# Reading a nanobody interface on a bacterial DUF433 protein

The surface covered by our nanobody was a largely helical patch on a bacterial DUF433 domain-containing protein. Leucine, cysteine, methionine and phenylalanine gave it a nonpolar character, with polar and charged side chains alongside. All structures and binding changes here were computed from modelled interfaces, and none was measured.

The target sequence: MPARLLYNGSNEDPMPHWQPAAYKEYQWIVADPQLLGGKLAIRGTRLAVSLILECLAGGMTLDDIDQSFDCDFPRQALPEVLKVASEFTDSFHVAA

The starting nanobody: QLQLVETGGGLVKPGGSLRLSCVVSGFTVSNLFMAWVRQAPGKELEWVSTIFGVSGRIYYEDSVRGRFTISTDNAKNTLYLQMSSLKPEDTAVYYCARAWEPGDEPSLDYDPWGQGTQVTVSS

Predicted starting complex, target first:
């Protein structure tokens, strides 16, 4: 989020160093209304957890993700991405 | 190195159809946010459509929604734009490009670009 402020006016960004709120006790998952409309995201990026899951489901490797988004995806975030997905899907069930 | 080559342009009558192709090399096309942009004579670049092939996310500019269809073919590493119900105002050079944004809003941040293919819609 702050890294998206490339500009406006002066030479440097005078804005406060805002940090998105952690999601529960996760180290790498954040949830903040000011980041991606409140979607779960990877700390330090503008990549939604759902986007990462879509990429992986589509057969992309983590190296592919780095290349496609010109990023250094934090590998240690991957277990948390999967744990979050497990928690969300576990809460879904169809009526018998 | 990412390289993009557009083909499929031509002269077509109003109401007609064309399919543009963009052969991508250096990257797997579906792993990228890929876009079609166009430039009519004397006009600024105009975003047309964006796709992220692995997720199926697709976006269209309002004036082409319902008439144009963007797609990819992973076996050929090719991006397509199927154009139908073509109008004279669709006349432009069409470029394929890699977009750097997730694609839920139009972007002018495209790098690299293809060489373009001319589409002319005229009686």
């Amino acid at each position: 989020m702050p890294a998206r402020l490339l500009y406006n006016g002066s030479n440097e960004d005078p804005m406060p160093h805002w940090q998105p709120a952690a999601y529960k006790e996760y180290q790498w998952i954040v949830a903040d209304p000011q980041l991606l409309g409140g979607k779960l995201a990877i700390r330090g990026t503008r990549l939604a957890v759902s986007l990462i899951l879509e990429c992986l489901a589509g057969g992309m490797t983590l190296d592919d993700i780095d290349q496609s988004f010109d990023c250094d995806f934090p590998r240690q975030a991957l277990p948390e991405v999967l744990k979050v997905a497990s928690e969300f899907t576990d809460s879904f069930h169809v009526a018998a | 190195q990412l390289q993009l080559v557009e083909t499929g342009g031509g002269l077509v009558k109003p109401g007609g159809s064309l399919r543009l192709s963009c052969v991508v090399s250096g990257f797997t096309v579906s792993n990228l946010f890929m876009a079609w942009v166009r430039q009519a004579p004397g006009k600024e670049l105009e975003w047309v459509s964006t796709i992220f092939g692995v997720s199926g996310r697709i976006y269209y500019e309002d004036s082409v929604r319902g008439r144009f269809t963007i797609s990819t073919d992973n076996a050929k590493n090719t991006l397509y734009l199927q154009m139908s119900s073509l109008k004279p105002e669709d006349t432009a050079v069409y470029y394929c490009a890699r977009a750097w944004e997730p694609g839920d809003e139009p972007s002018l941040d495209y790098d690299p670009w293809g060489q373009g293919t001319q589409v002319t819609v005229s009686s």

Residues are numbered sequentially along each chain, without an antibody numbering scheme. At the start, the binder's first recognition loop, CDR1, lay against target M60, Q67, S68 and F69. CDR2 covered target L51, E54, C55, G58 and M60, while CDR3 reached target F69 and D70. Each variant carried substitutions in the binder and was compared with the template, the best design up to that point.

## 1. N31G

We began in CDR1, where N31 rested against target M60 and made a backbone hydrogen bond with target S68. Replacing it with glycine was predicted to be strongly deleterious. No reliable binding pose emerged, perhaps because glycine removed side-chain packing and loosened the loop. The template stayed as it was.

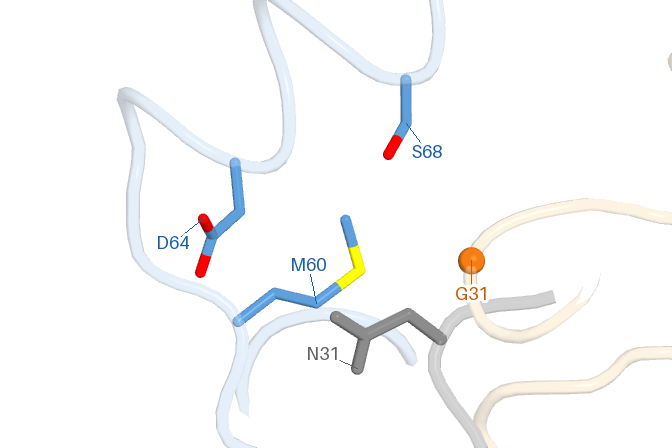
N31G beside target M60, D64 and S68, with the old side chain in gray, the new one in orange and target residues in blue. Each close-up shows one of several predicted models, with close polar atoms joined by dashes; a bond that most other predictions lack is treated as absent in the text.

## 2. F27Y, V54N and R98Y

Here all three loops changed. F27 had touched target Q67, V54 had packed against target G58 and M60, and R98 had grazed target Q67 and S68. The variant ranked far worse and could not be placed with confidence. A polar asparagine may have suited the methionine contact poorly, but the three effects could not be separated.

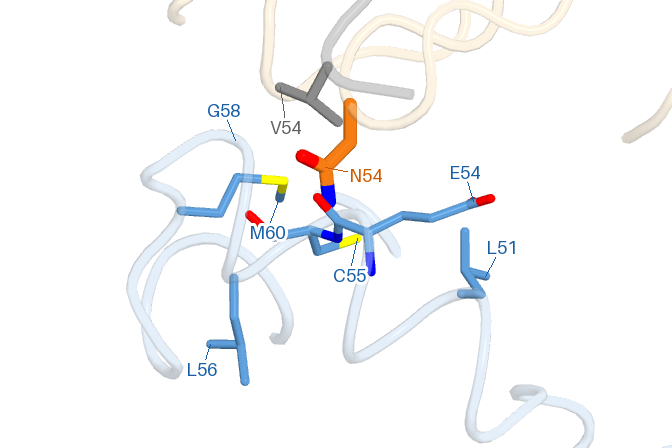
V54N, overlaid on the template's pose, near target C55, G58 and M60.

## 3. R57D, R98S and W100H

R57 had formed a salt bridge with target E54, close to the like-charged target K39. R98 had brushed target Q67 and S68, and W100 had lain against target F69 and D70. The predicted effect of replacing all three was strongly negative, and the pose became uncertain. One plausible contributor was repulsion between the new aspartate and target E54.

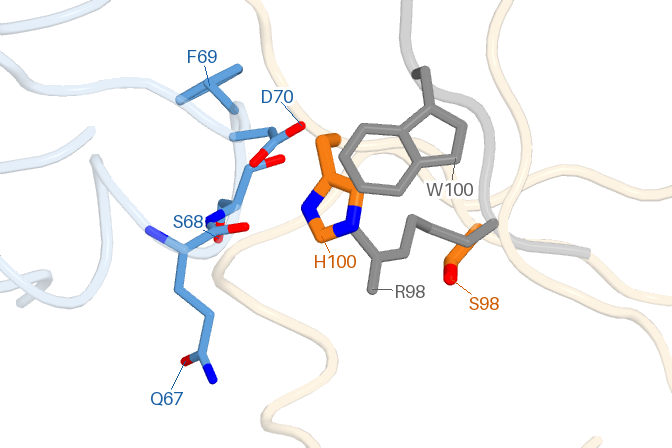
W100H and R98S, overlaid on the template's pose, with target Q67, S68, F69 and D70.

## 4. F52L

In CDR2, the ring of F52 sat against target L51 and C55. Leucine in its place was predicted to be neutral, and it was not carried forward. The smaller side chain only skimmed those residues, but the pose shifted and binder R57 gained packing against target L51, which may have compensated.

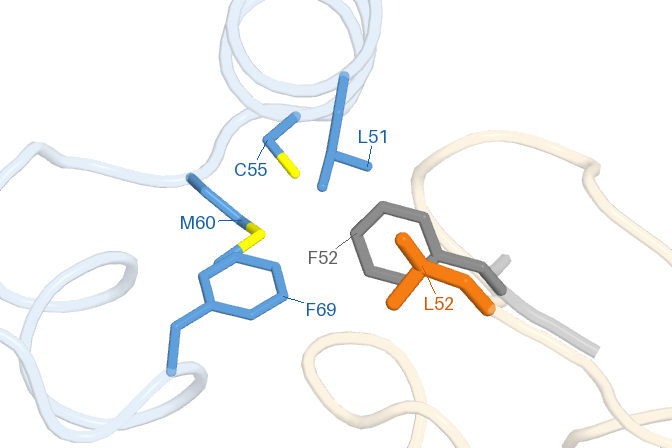
F52L among target L51, C55, M60 and F69.

## 5. L32D

This substitution put an aspartate where L32 had contacted target S68. It was predicted to impair binding severely, leaving no dependable pose. A likely reason was the cost of stripping water from a charge at a position that had supplied nonpolar packing.

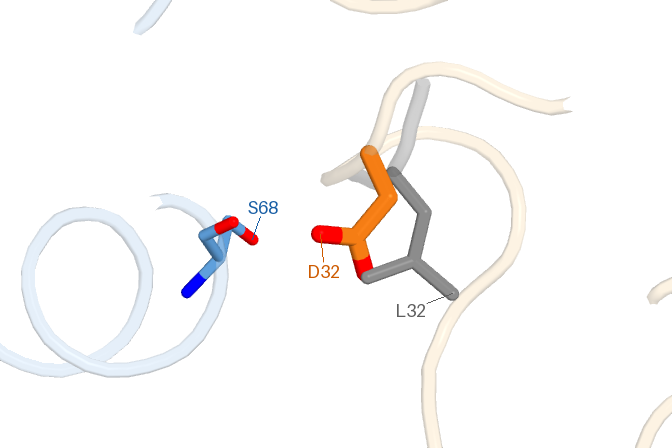
L32D, overlaid on the template's pose, next to target S68.

## 6. L32F

The same leucine, resting on target S68, was next exchanged for phenylalanine. This variant ranked far better and became the template. In a shifted pose, F32 reached both Q67 and S68 of the target. Binder S55 gained a hydrogen bond to target E54 and binder W100 gained packing against target S68, while binder F27 lost its packing against target Q67. The broader ring probably helped through both its own contacts and the reseating of the nanobody.

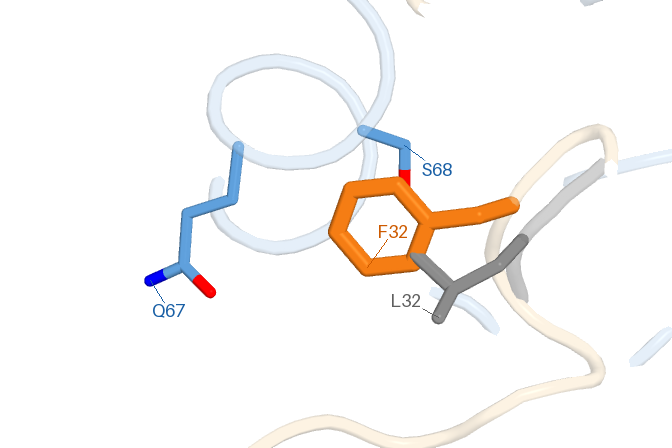
L32F with target Q67 and S68.

## 7. E101V

E101, in CDR3, had no persistent contact with the target. Changing it to valine had a strongly negative predicted effect, and the complex could no longer be modelled confidently. The contacts did not explain this result.

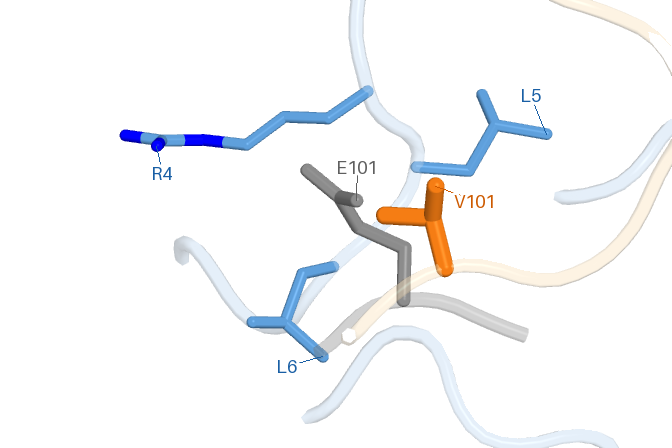
E101V, overlaid on the template's pose, near target R4, L5 and L6.

## 8. F32Y, F52L and R57I

F32 had covered target Q67 and S68, F52 had met target L51 and C55, and R57 had packed and paired with target E54, near target K39. Together, the substitutions were predicted to be highly deleterious. No trustworthy pose remained. Isoleucine could not preserve the salt bridge, although the added hydroxyl at 32 or the lost ring at 52 might also have mattered.

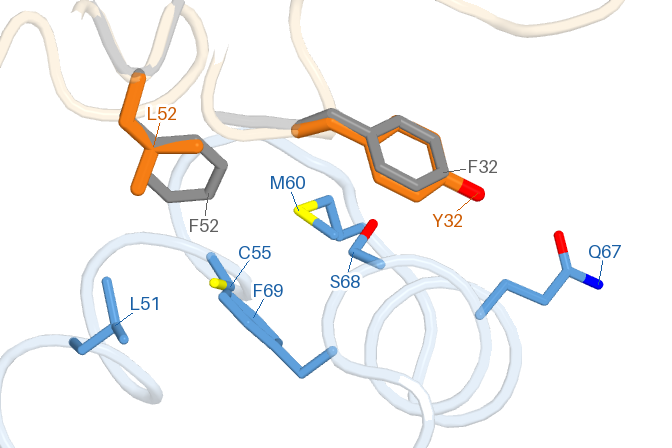
F32Y and F52L, overlaid on the template's pose, with target L51, C55, Q67 and S68.

## 9. N31K, R57H and D109Y

In the template, N31 contacted target M60 and S68, while R57 and D109 formed salt bridges with target E54 and R4, respectively. The variant ranked far worse. K31 kept the backbone hydrogen bond and traded packing against target M60 for a salt bridge with target D64. H57 and Y109 made hydrogen bonds in place of the old salt bridges, and binder S55 lost its bond to target E54. One new ion pair apparently could not offset these losses.

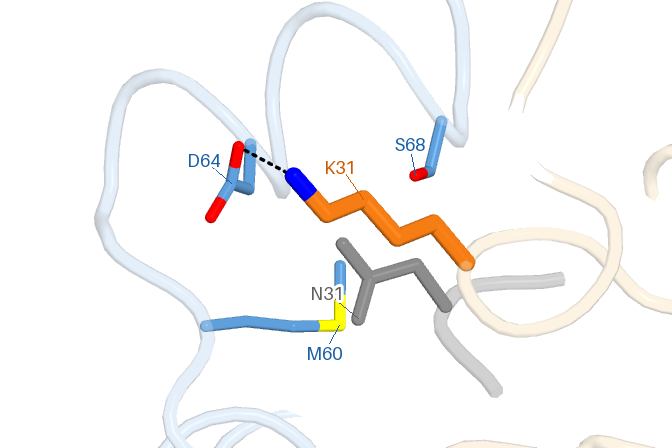
N31K with target M60, D64 and S68.

## 10. F52L, S55H and P102L

F52 had leaned on target L51 and C55, S55 had hydrogen-bonded to target E54, and P102 had packed against target L51 and F69. This combination was predicted to impair binding greatly and gave no settled pose. Histidine may have been too bulky for the serine's place, though its effect was not isolated.

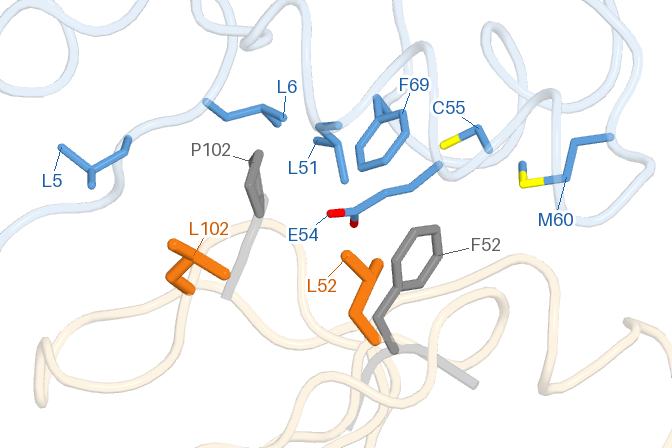
P102L and F52L, overlaid on the template's pose, with target L51, E54, C55 and F69.

## 11. S107T

Threonine added a methyl group to S107, a CDR3 residue with no lasting target contact. The substitution was predicted to be neutral, so the template was retained. Although the pose shifted, T107 also found no steady partner, which probably explained the tolerance.

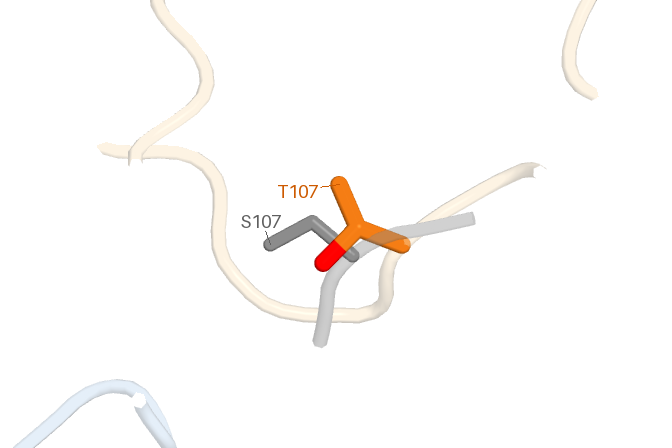
S107T, with no target residue near enough to be drawn.

## 12. F32L, E101V and P102D

This variant returned F32, which touched target Q67 and S68, to leucine. It also replaced E101, which had no steady contact, and P102, which lay on target L51 and F69. The predicted effect was positive, and all three substitutions entered the template.

The pose shifted, with V101 taking over the packing against target L51 and F69 and D102 forming a salt bridge with target R46. Binder G103 and R98 gained hydrogen bonds to the target backbone at R46 and S68, respectively. Binder F52 moved from target L51 to E54, and binder W100 left target S68. Since E101V alone had ranked far worse, the valine seemed to depend on its companions, perhaps because removing the proline vacated the nonpolar patch.

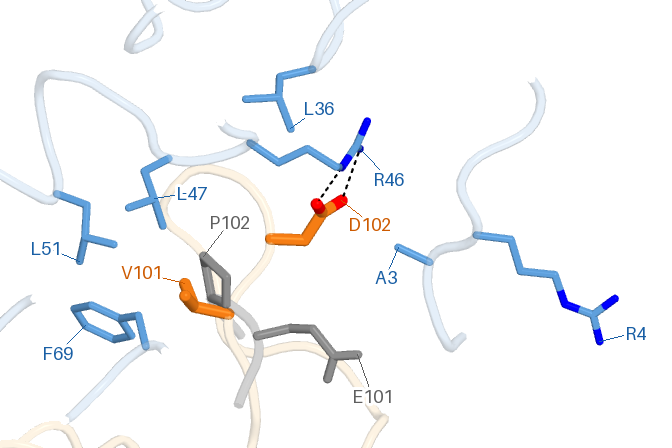
P102D and E101V with target R46, L51 and F69.

## 13. F52L

In the new template, F52 packed against target E54 and C55. The leucine variant ranked far worse. L52 made only glancing contact with target L51 and C55, and binder S55 lost its hydrogen bond to target E54, although binder R98 gained one to the backbone of target Q67. The same substitution had been neutral in variant 4, suggesting that this pose relied more heavily on the ring.

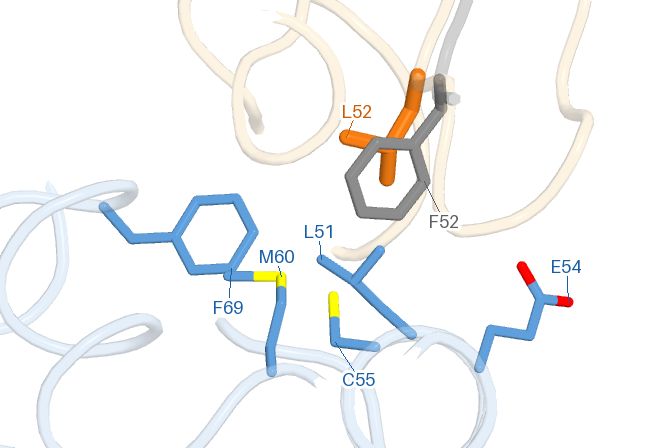
F52L with target L51, E54, C55, M60 and F69.

## 14. F27N, V101M and G103D

F27 had only brushed target Q67, V101 had covered target L51 and F69, and G103 had made backbone-to-backbone hydrogen bonds with target R46 and A48. The set was predicted to be deleterious and was not kept. N27 packed against target Q67, and D103 touched target L36 and formed a salt bridge with target K39. However, M101 found no steady contact, and the hydrogen bonds from binder positions 103 and 55 disappeared. The larger residues may have disturbed the close fit of CDR3.

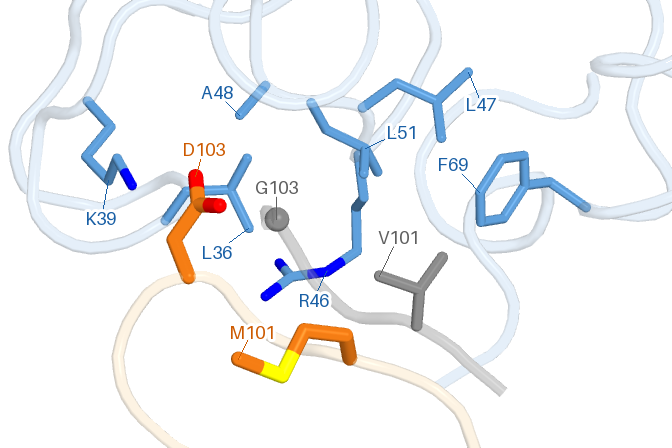
G103D and V101M with target L36, K39, R46, A48, L51 and F69.

## 15. F52L, W100R and L108S

F52 had contacted target E54 and C55, W100 had rested on target F69 and D70, and L108 had no regular partner. The predicted effect was strongly negative, with no credible pose. F52L alone had been very costly on this template and could have accounted for the result, so little could be inferred about the other two.

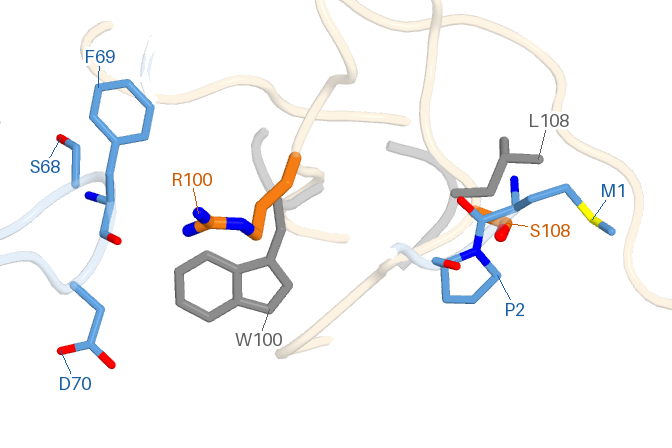
W100R and L108S, overlaid on the template's pose, with target S68, F69 and D70.

## 16. W100G, S107T and L108D

Glycine removed the W100 ring from target F69 and D70, while the other substitutions altered residues without stable contacts. The variant was predicted to be neutral, and the template stood. None of the new residues held a target contact, and binder D104 lost its packing against target A48. The tryptophan apparently contributed less than its size suggested, unless the accompanying changes compensated.

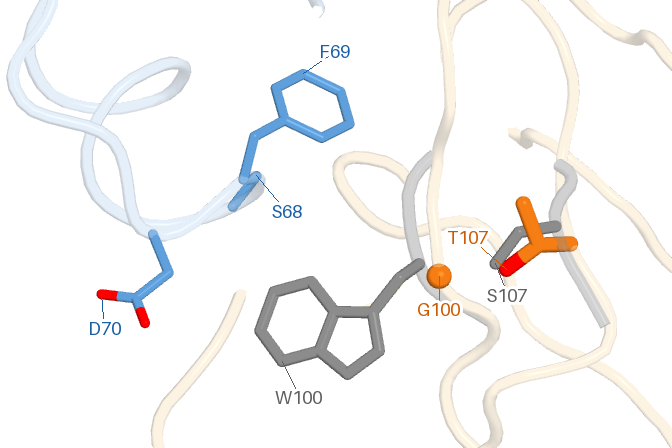
W100G and S107T with target S68, F69 and D70.

## What the predictions favored

The best design overall was variant 12: QLQLVETGGGLVKPGGSLRLSCVVSGFTVSNLFMAWVRQAPGKELEWVSTIFGVSGRIYYEDSVRGRFTISTDNAKNTLYLQMSSLKPEDTAVYYCARAWVDGDEPSLDYDPWGQGTQVTVSS

It ranked far better than the start and had a confidently predicted interface. Because position 32 had returned to leucine, that gain belonged to E101V and P102D as a pair.

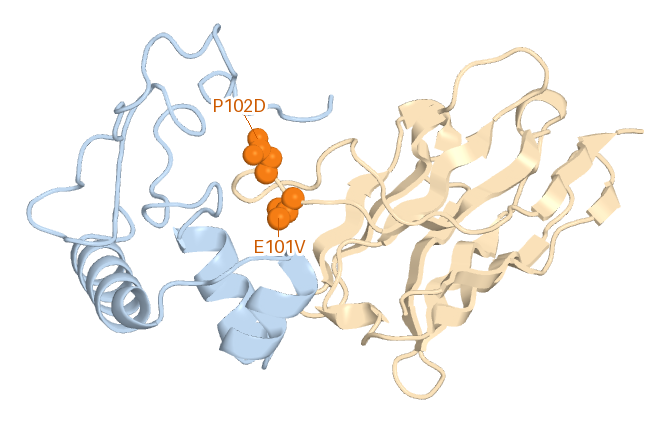
The whole final complex, with the target in pale blue, the binder in pale orange and the side chains that differ from the start as orange spheres.

In CDR1, the predictions favored N31 against target M60 and S68, and a nonpolar side chain at 32. Phenylalanine ranked far above leucine there with the original CDR3, but was not tried with the final one. In CDR2, they favored an aromatic F52 over target C55 and a nonpolar V54 against target G58 and M60, with a small polar S55 and a positive R57 engaging target E54. Those last three binder positions were changed only in combinations, so their requirements remained less certain.

In CDR3, the preferred arrangement placed a compact, nonpolar V101 on target L51 and F69, a patch it shared with binder F33. Acidic D102 and D104 paired with target R46 and K39, and G103 between them bonded to the target backbone. Binder positions 100, 107 and 108 appeared more tolerant.

The predictions argued against glycine at 31, aspartate at 32, valine at 101 on its own and leucine at 52 in the final pose. More tentatively, they disfavored losing the R57 salt bridge or enlarging residues 101 and 103. Overall, they favored a binder that covered the target's nonpolar patch snugly and met the neighboring charges with opposite ones.